# Nanobody variants against the phage tail assembly chaperone TAC

Target, phage tail assembly chaperone protein (TAC): MINDIRPKTITINLDRERHLKFDLNAFAELEEIYGDFETAMNEMTKGSIKAVRAILWAGLVHEDDSLTIKQVGSMTDMSNISYVVETISKAISEAMPKVDEKNA

Starting nanobody, numbered sequentially along the chain: EVQLVESGGGLVQPGGSLRLSCTASGMVFAIPEMGWYRQAPGNQRELAATILVSGSTEYADSVKGRFTISRDKNTVYLQMNSLKPEDTAVYYCHLEKWSSRYGVLTYWGQGTQVTVSS

Predicted starting complex, target first:
Amino acid sequence: MINDIRPKTITINLDRERHLKFDLNAFAELEEIYGDFETAMNEMTKGSIKAVRAILWAGLVHEDDSLTIKQVGSMTDMSNISYVVETISKAISEAMPKVDEKNA
Amino acid sequence: EVQLVESGGGLVQPGGSLRLSCTASGMVFAIPEMGWYRQAPGNQRELAATILVSGSTEYADSVKGRFTISRDKNTVYLQMNSLKPEDTAVYYCHLEKWSSRYGVLTYWGQGTQVTVSS
């Protein structure tokens, strides 16, 4: 019997059940596209559809490295985009430490 | 250096209404969540309502149907209807921001008093 502790992922239902993981590789992909993580996040929170599909792709590629951003975009549309934004936002926030800088 | 500016608290009779507002100022980008927590004397600070960038909302059971949270960019509003004495508390604006240093930063307002009393 093999006991294994694996990092938790966030489930997202698109074309099928998939699992988001924002590891260092995911963040590196976003840095490549946008220059830095905060720029990518700001574009998504402003409503950029290009940012949403790029960020979603970055979170999925760990499980399926054959995916392109366009293929990921075809799994989403205006009917589920709020669900997609919510789910990737939760996954991103859970992937990062809480930083106690608010009153420093 | 995010600053949260709160307004709208005060004294109101039971059954009355108040509208809280909170604006995040400074270099404020990438805000996945804003909301309100409240703290009555002798109690722990507890969630009242949050709203995500997606538009999704969450409410404490004690305020469902009476409070409505809404968000316009960096401003969050809490419409509080059918107020009860047990809603008396200091209400704190709450904000989470994604940091360029790959962290989640939490900011709190100074708090605004809401008192529901005859």

All structures and binding effects described here are computed, not measured.

## CDR3 along the target strand

With G103R in CDR3, binding is expected to increase relative to the starting design. Glycine only grazes target M96, P97 and V99, whereas arginine lies against P97 and V99, probably adding buried surface. This variant becomes the baseline, the design on which further changes are made.

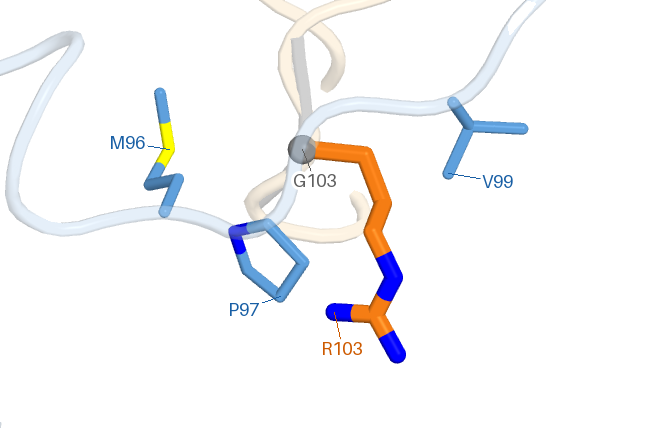
G103R beside target M96, P97 and V99, with the old side chain in gray, the new one in orange and target residues in blue. Only one of the repeated predictions is pictured each time, with dashes for its possible hydrogen bonds; only those that persist from model to model count as bonds in the text.

The R103E/V104F variant is predicted to bind far worse than the baseline and is discarded. Glutamate loses target P97, while phenylalanine keeps valine's contacts with target S93, M96 and K98. Negative charge near target D100 and E101, or crowding by the ring, could be responsible.

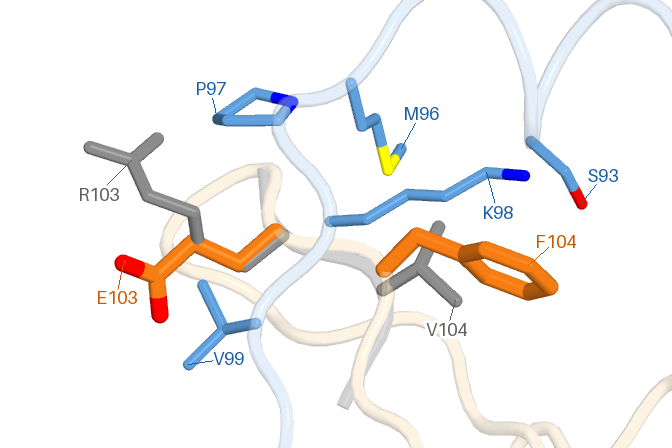
R103E and V104F with target S93 and M96 through V99.

## CDR1 and the CDR3 aromatics

The F29L variant, in CDR1, performs on par with the baseline in the prediction. Either side chain rests against target N42, so the ring appears dispensable. The baseline stays as it is.

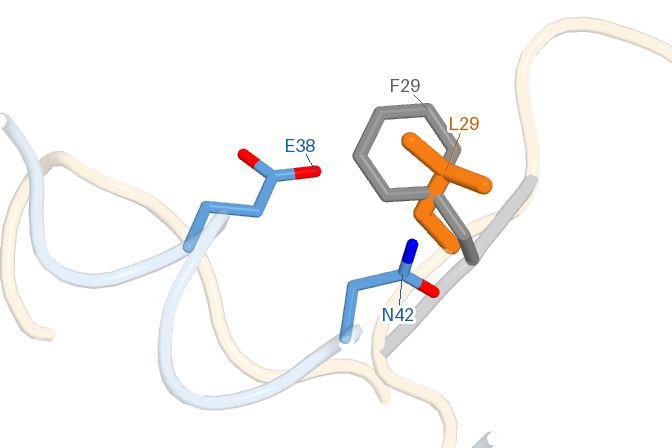
F29L near target E38 and N42.

W98F with L105A, both in CDR3, is predicted to reduce affinity sharply and is not kept. Tryptophan covers a largely hydrophobic patch including target F37, M41, M44, I92 and M96, and hydrogen-bonds to target S93. Phenylalanine loses that bond and the reach to target M44 and T45. Alanine still touches target E101, which suggests, without proving, that the smaller ring is the main cost.

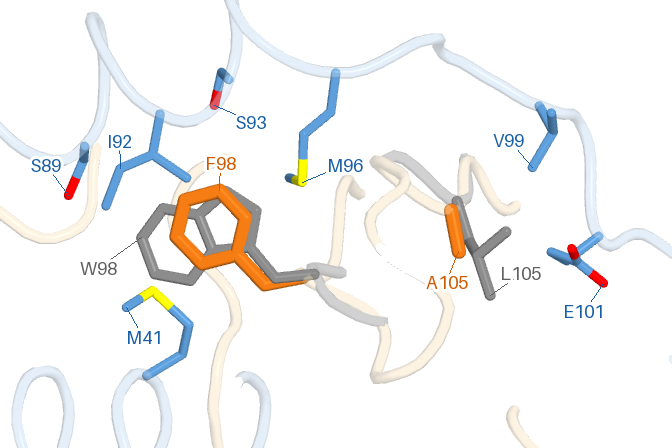
W98F and L105A with target M41, S89, I92, S93, M96, V99 and E101.

With the CDR3 changes S99A and Y102D, binding is expected to fall far below the baseline. No reliable bound arrangement emerges, and both are dropped. In the baseline, S99 makes little contact, while Y102 sits against target F27, F37 and M96 and hydrogen-bonds to target E31. Aspartate plausibly suits neither these nonpolar groups nor the neighbouring acid.

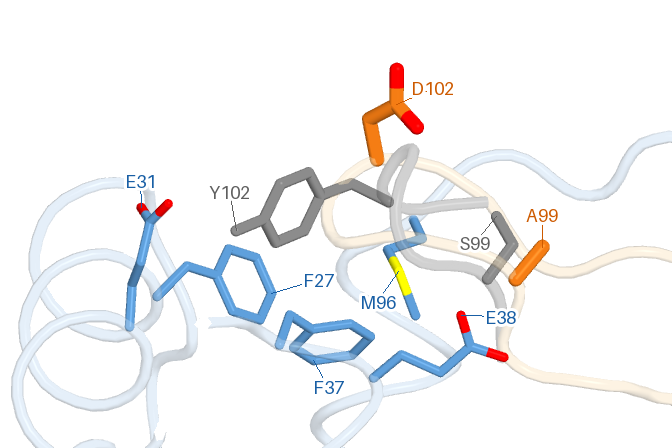
S99A and Y102D with target F27, E31, F37, E38 and M96.

## CDR3 backbone pairing and the surrounding loops

The V28L/T106R variant is predicted to bind better and becomes the baseline. Position 28, in CDR1, has no persistent target contact with either side chain. In CDR3, R106 keeps the backbone hydrogen bonds to target V99 and E101 and adds contact with target K98 and D100, where the acid complements its charge. Arginine is the likelier contributor, although CDR1 also shifts toward target T45.

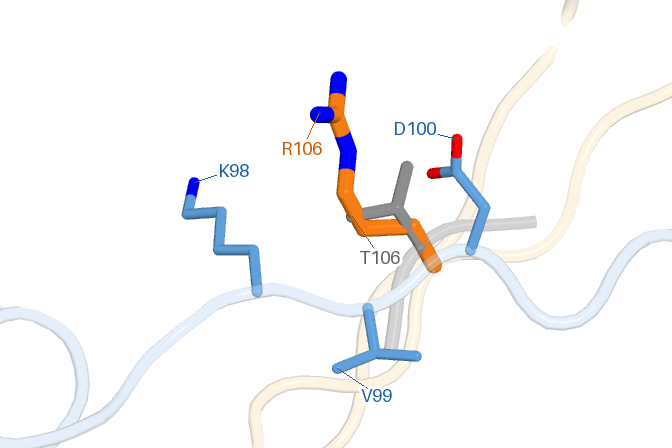
T106R beside target K98, V99 and D100.

The V104I/R106T variant performs far worse than the baseline in the prediction and is set aside. Isoleucine reproduces valine's contacts, but threonine gives up target K98 and D100. Backbone pairing survives, pointing to the lost arginine side chain as the probable cause.

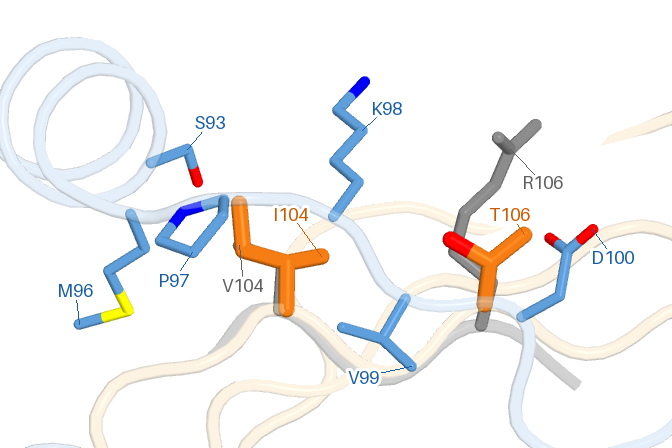
V104I and R106T with target S93 and M96 through D100.

Y102F with R106K is predicted to reduce affinity greatly, so the baseline stands. Phenylalanine retains the nonpolar contacts but lacks the hydroxyl that bonds to target E31. Lysine preserves the charge yet no longer touches target D100. Either loss could matter.

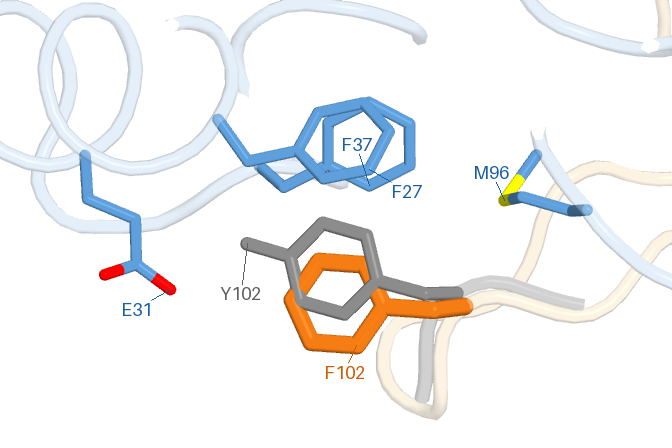
Y102F with target F27, E31, F37 and M96.

With L52H in CDR2 and V104D in CDR3, binding is expected to decrease steeply. The complex cannot be modelled reliably, and neither change is kept. Baseline L52 touches target E86, while V104 nestles against target S93, M96 and K98, with its backbone bonded to target P97 and V99. Burying a charge there is probably costly, though histidine may contribute.

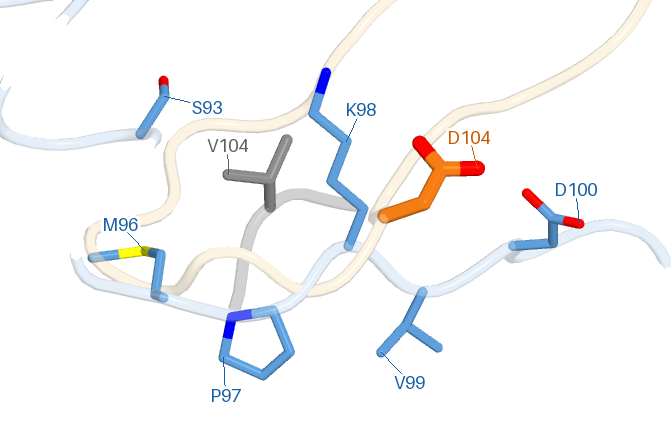
V104D, laid onto the earlier design's pose, with target S93 and M96 through D100.

## Loops facing the target helices

The I31V variant, in CDR1, is predicted to bind worse than the baseline and is discarded. Both side chains only brush target T45, so direct contact explains little. Binder A30 and P32 move off T45, suggesting that isoleucine helps shape the loop.

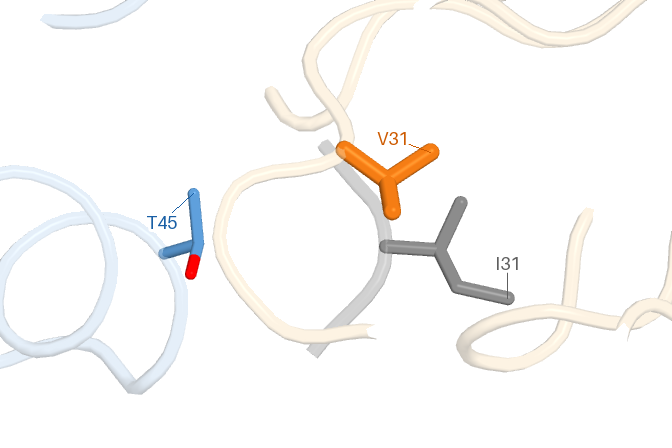
I31V near target T45.

The Y102V variant performs far worse than the baseline in the prediction and is dropped. Valine still touches target F27 and M96 but loses target F37 and the hydrogen bond to target E31. Binder W98 also leaves F37. This isolated change suggests that tyrosine both supplies contacts and supports its aromatic neighbour.

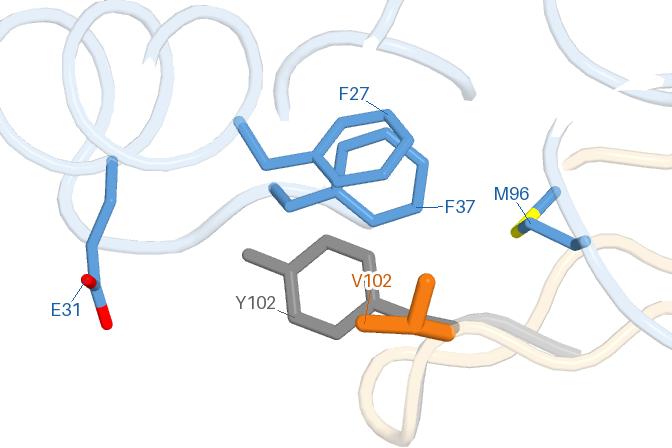
Y102V with target F27, E31, F37 and M96.

I31V with R103D is predicted to reduce affinity severely and is not retained. V31 has no lasting target contact, and aspartate, like glutamate earlier, loses target P97. The decline exceeds that of I31V alone, suggesting that an acid is a poor substitute for R103.

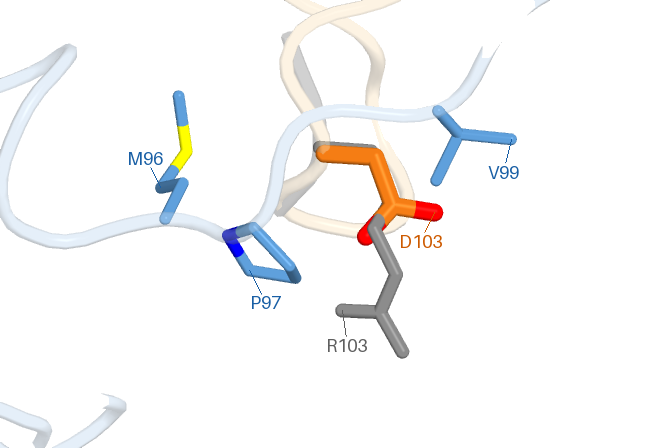
R103D beside target M96, P97 and V99.

With S54L in CDR2 and S99A in CDR3, binding is expected to drop far below the baseline, which stays in place. Leucine adds target S82 to the existing contact with target V85, and position 99 remains peripheral. Elsewhere, binder K97 loses its salt bridge to target E38, and binder A30 its backbone hydrogen bond to target N42. Either change may displace the loops.

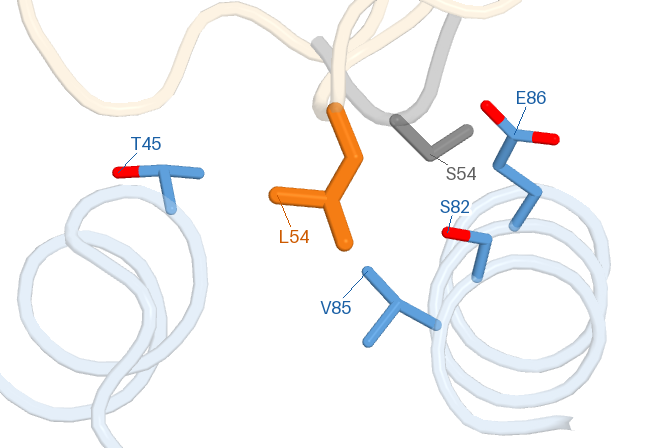
S54L with target T45, S82, V85 and E86.

The F29S/P32A variant, in CDR1, is predicted to bind better and becomes the baseline. Phenylalanine by now only skims target N42, whereas serine sits against it and hydrogen-bonds to target E38. Alanine gives up proline's contact with target T45, and binder A30 settles against target M41 and N42. The new bond, a more adaptable loop, or both may explain the gain.

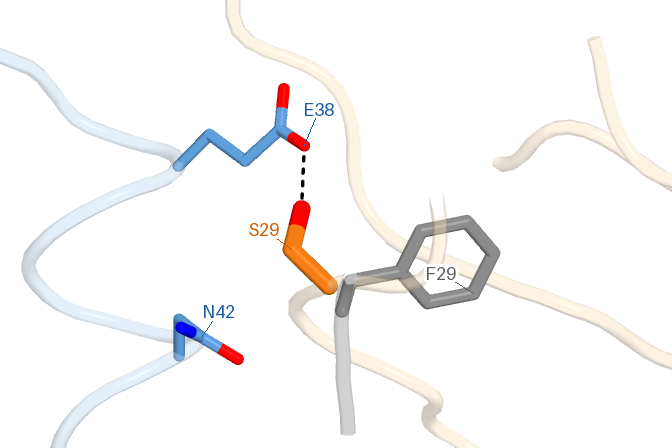
F29S near target E38 and N42.

## CDR2 and the CDR3 strand

The L52F/Y107H variant performs on par with the baseline in the prediction and is not adopted. Phenylalanine loses leucine's contact with target E86, while histidine, in CDR3, keeps tyrosine's contact with target E101. Both positions appear tolerant, unless the effects cancel.

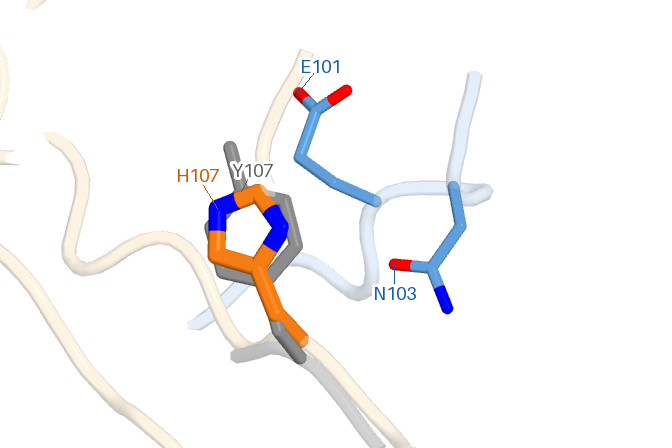
Y107H near target E101 and N103.

V104I is predicted to preserve affinity, and the baseline keeps valine. Contacts with target S93, M96 and K98 and the backbone pairing are unchanged, so the extra carbon seems to fit without benefit. This strengthens the inference that R106T drove the decline of V104I/R106T.

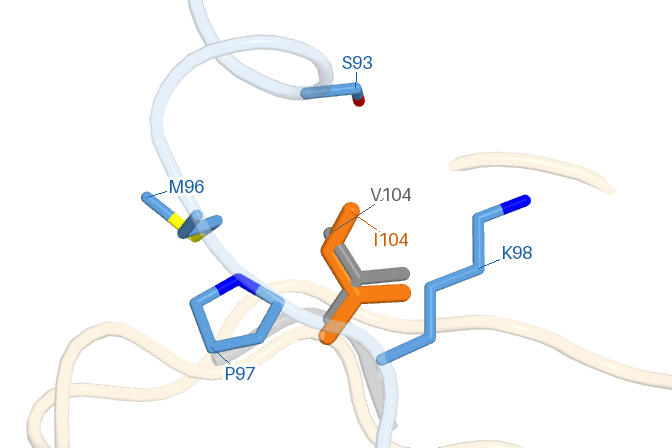
V104I with target S93, M96, P97 and K98.

With S54R and Y102N, binding is expected to decrease, and both are discarded. R54 gains a hydrogen bond to target S82 but leaves target E86. N102 loses the bond to target E31 and only grazes target F27 and F37. Losing tyrosine is the likely cost, with arginine possibly offsetting some of it.

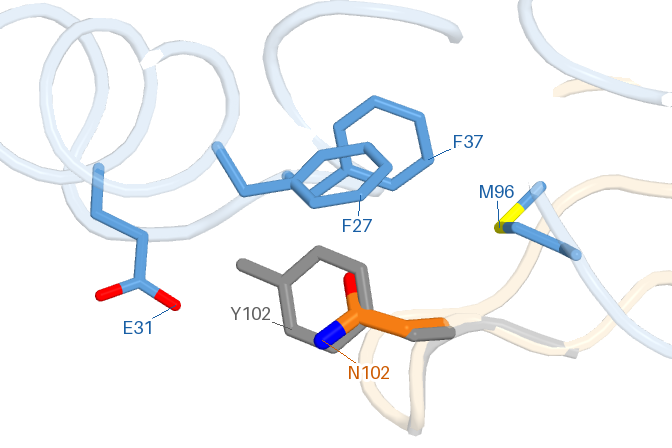
Y102N with target F27, E31, F37 and M96.

The V104I/L105I variant is predicted to bind about as well as the baseline and is not adopted. I104 again matches valine, while I105 keeps target E101 and also reaches target A104. Binder R101 loses its salt bridge to target E101. Similar aliphatic side chains appear interchangeable here.

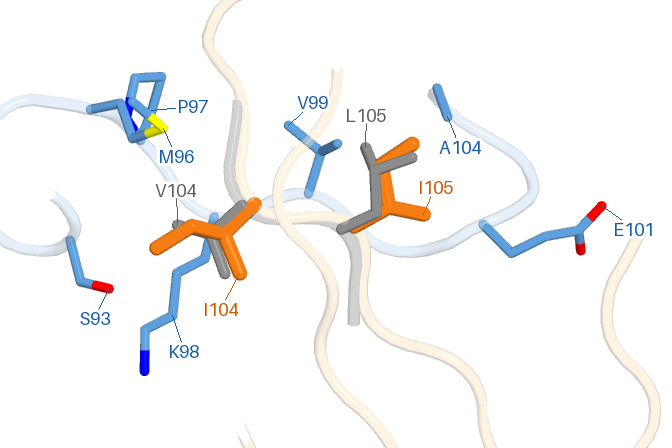
V104I and L105I with target S93, M96 through V99, E101 and A104.

## What the target wants from a binder

The best design carries V28L, F29S, P32A, G103R and T106R. It is predicted to bind far better than the starting nanobody, with a confidently modelled interface.

Final sequence: EVQLVESGGGLVQPGGSLRLSCTASGMLSAIAEMGWYRQAPGNQRELAATILVSGSTEYADSVKGRFTISRDKNTVYLQMNSLKPEDTAVYYCHLEKWSSRYRVLRYWGQGTQVTVSS

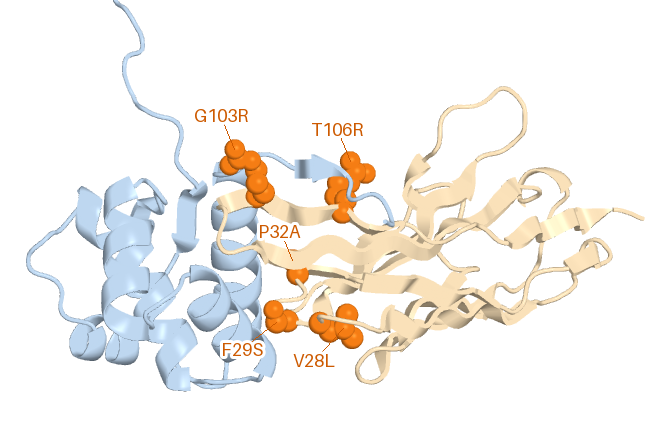
The final complex, with the target in pale blue, the binder in pale orange and side chains that differ from the start as orange spheres.

The predictions favor an interface carried by CDR3, with large aromatics that also form hydrogen bonds. Binder W98 covers target F37, M41, M44 and I92 and bonds to target S93. Binder Y102 meets target F27 and F37 and bonds to target E31. Every variant replacing either is predicted to bind worse, although only Y102V isolates such a change.

Along the target strand, the models favor backbone pairing through binder positions 104 and 106, with valine or isoleucine at 104. Arginine suits both 103, against target P97 and V99, and 106, where it forms a salt bridge with target D100.

In CDR1, the predictions favor keeping I31 and combining S29, which bonds to target E38, with A32. Binder positions 52, 105 and 107 appear more permissive. They disfavor variants with acids at binder positions 102 to 104, smaller side chains at 98 or 102, or replacements for R106. Variants with bulkier residues at binder position 54 also fare worse in the models, though that evidence comes only from paired changes.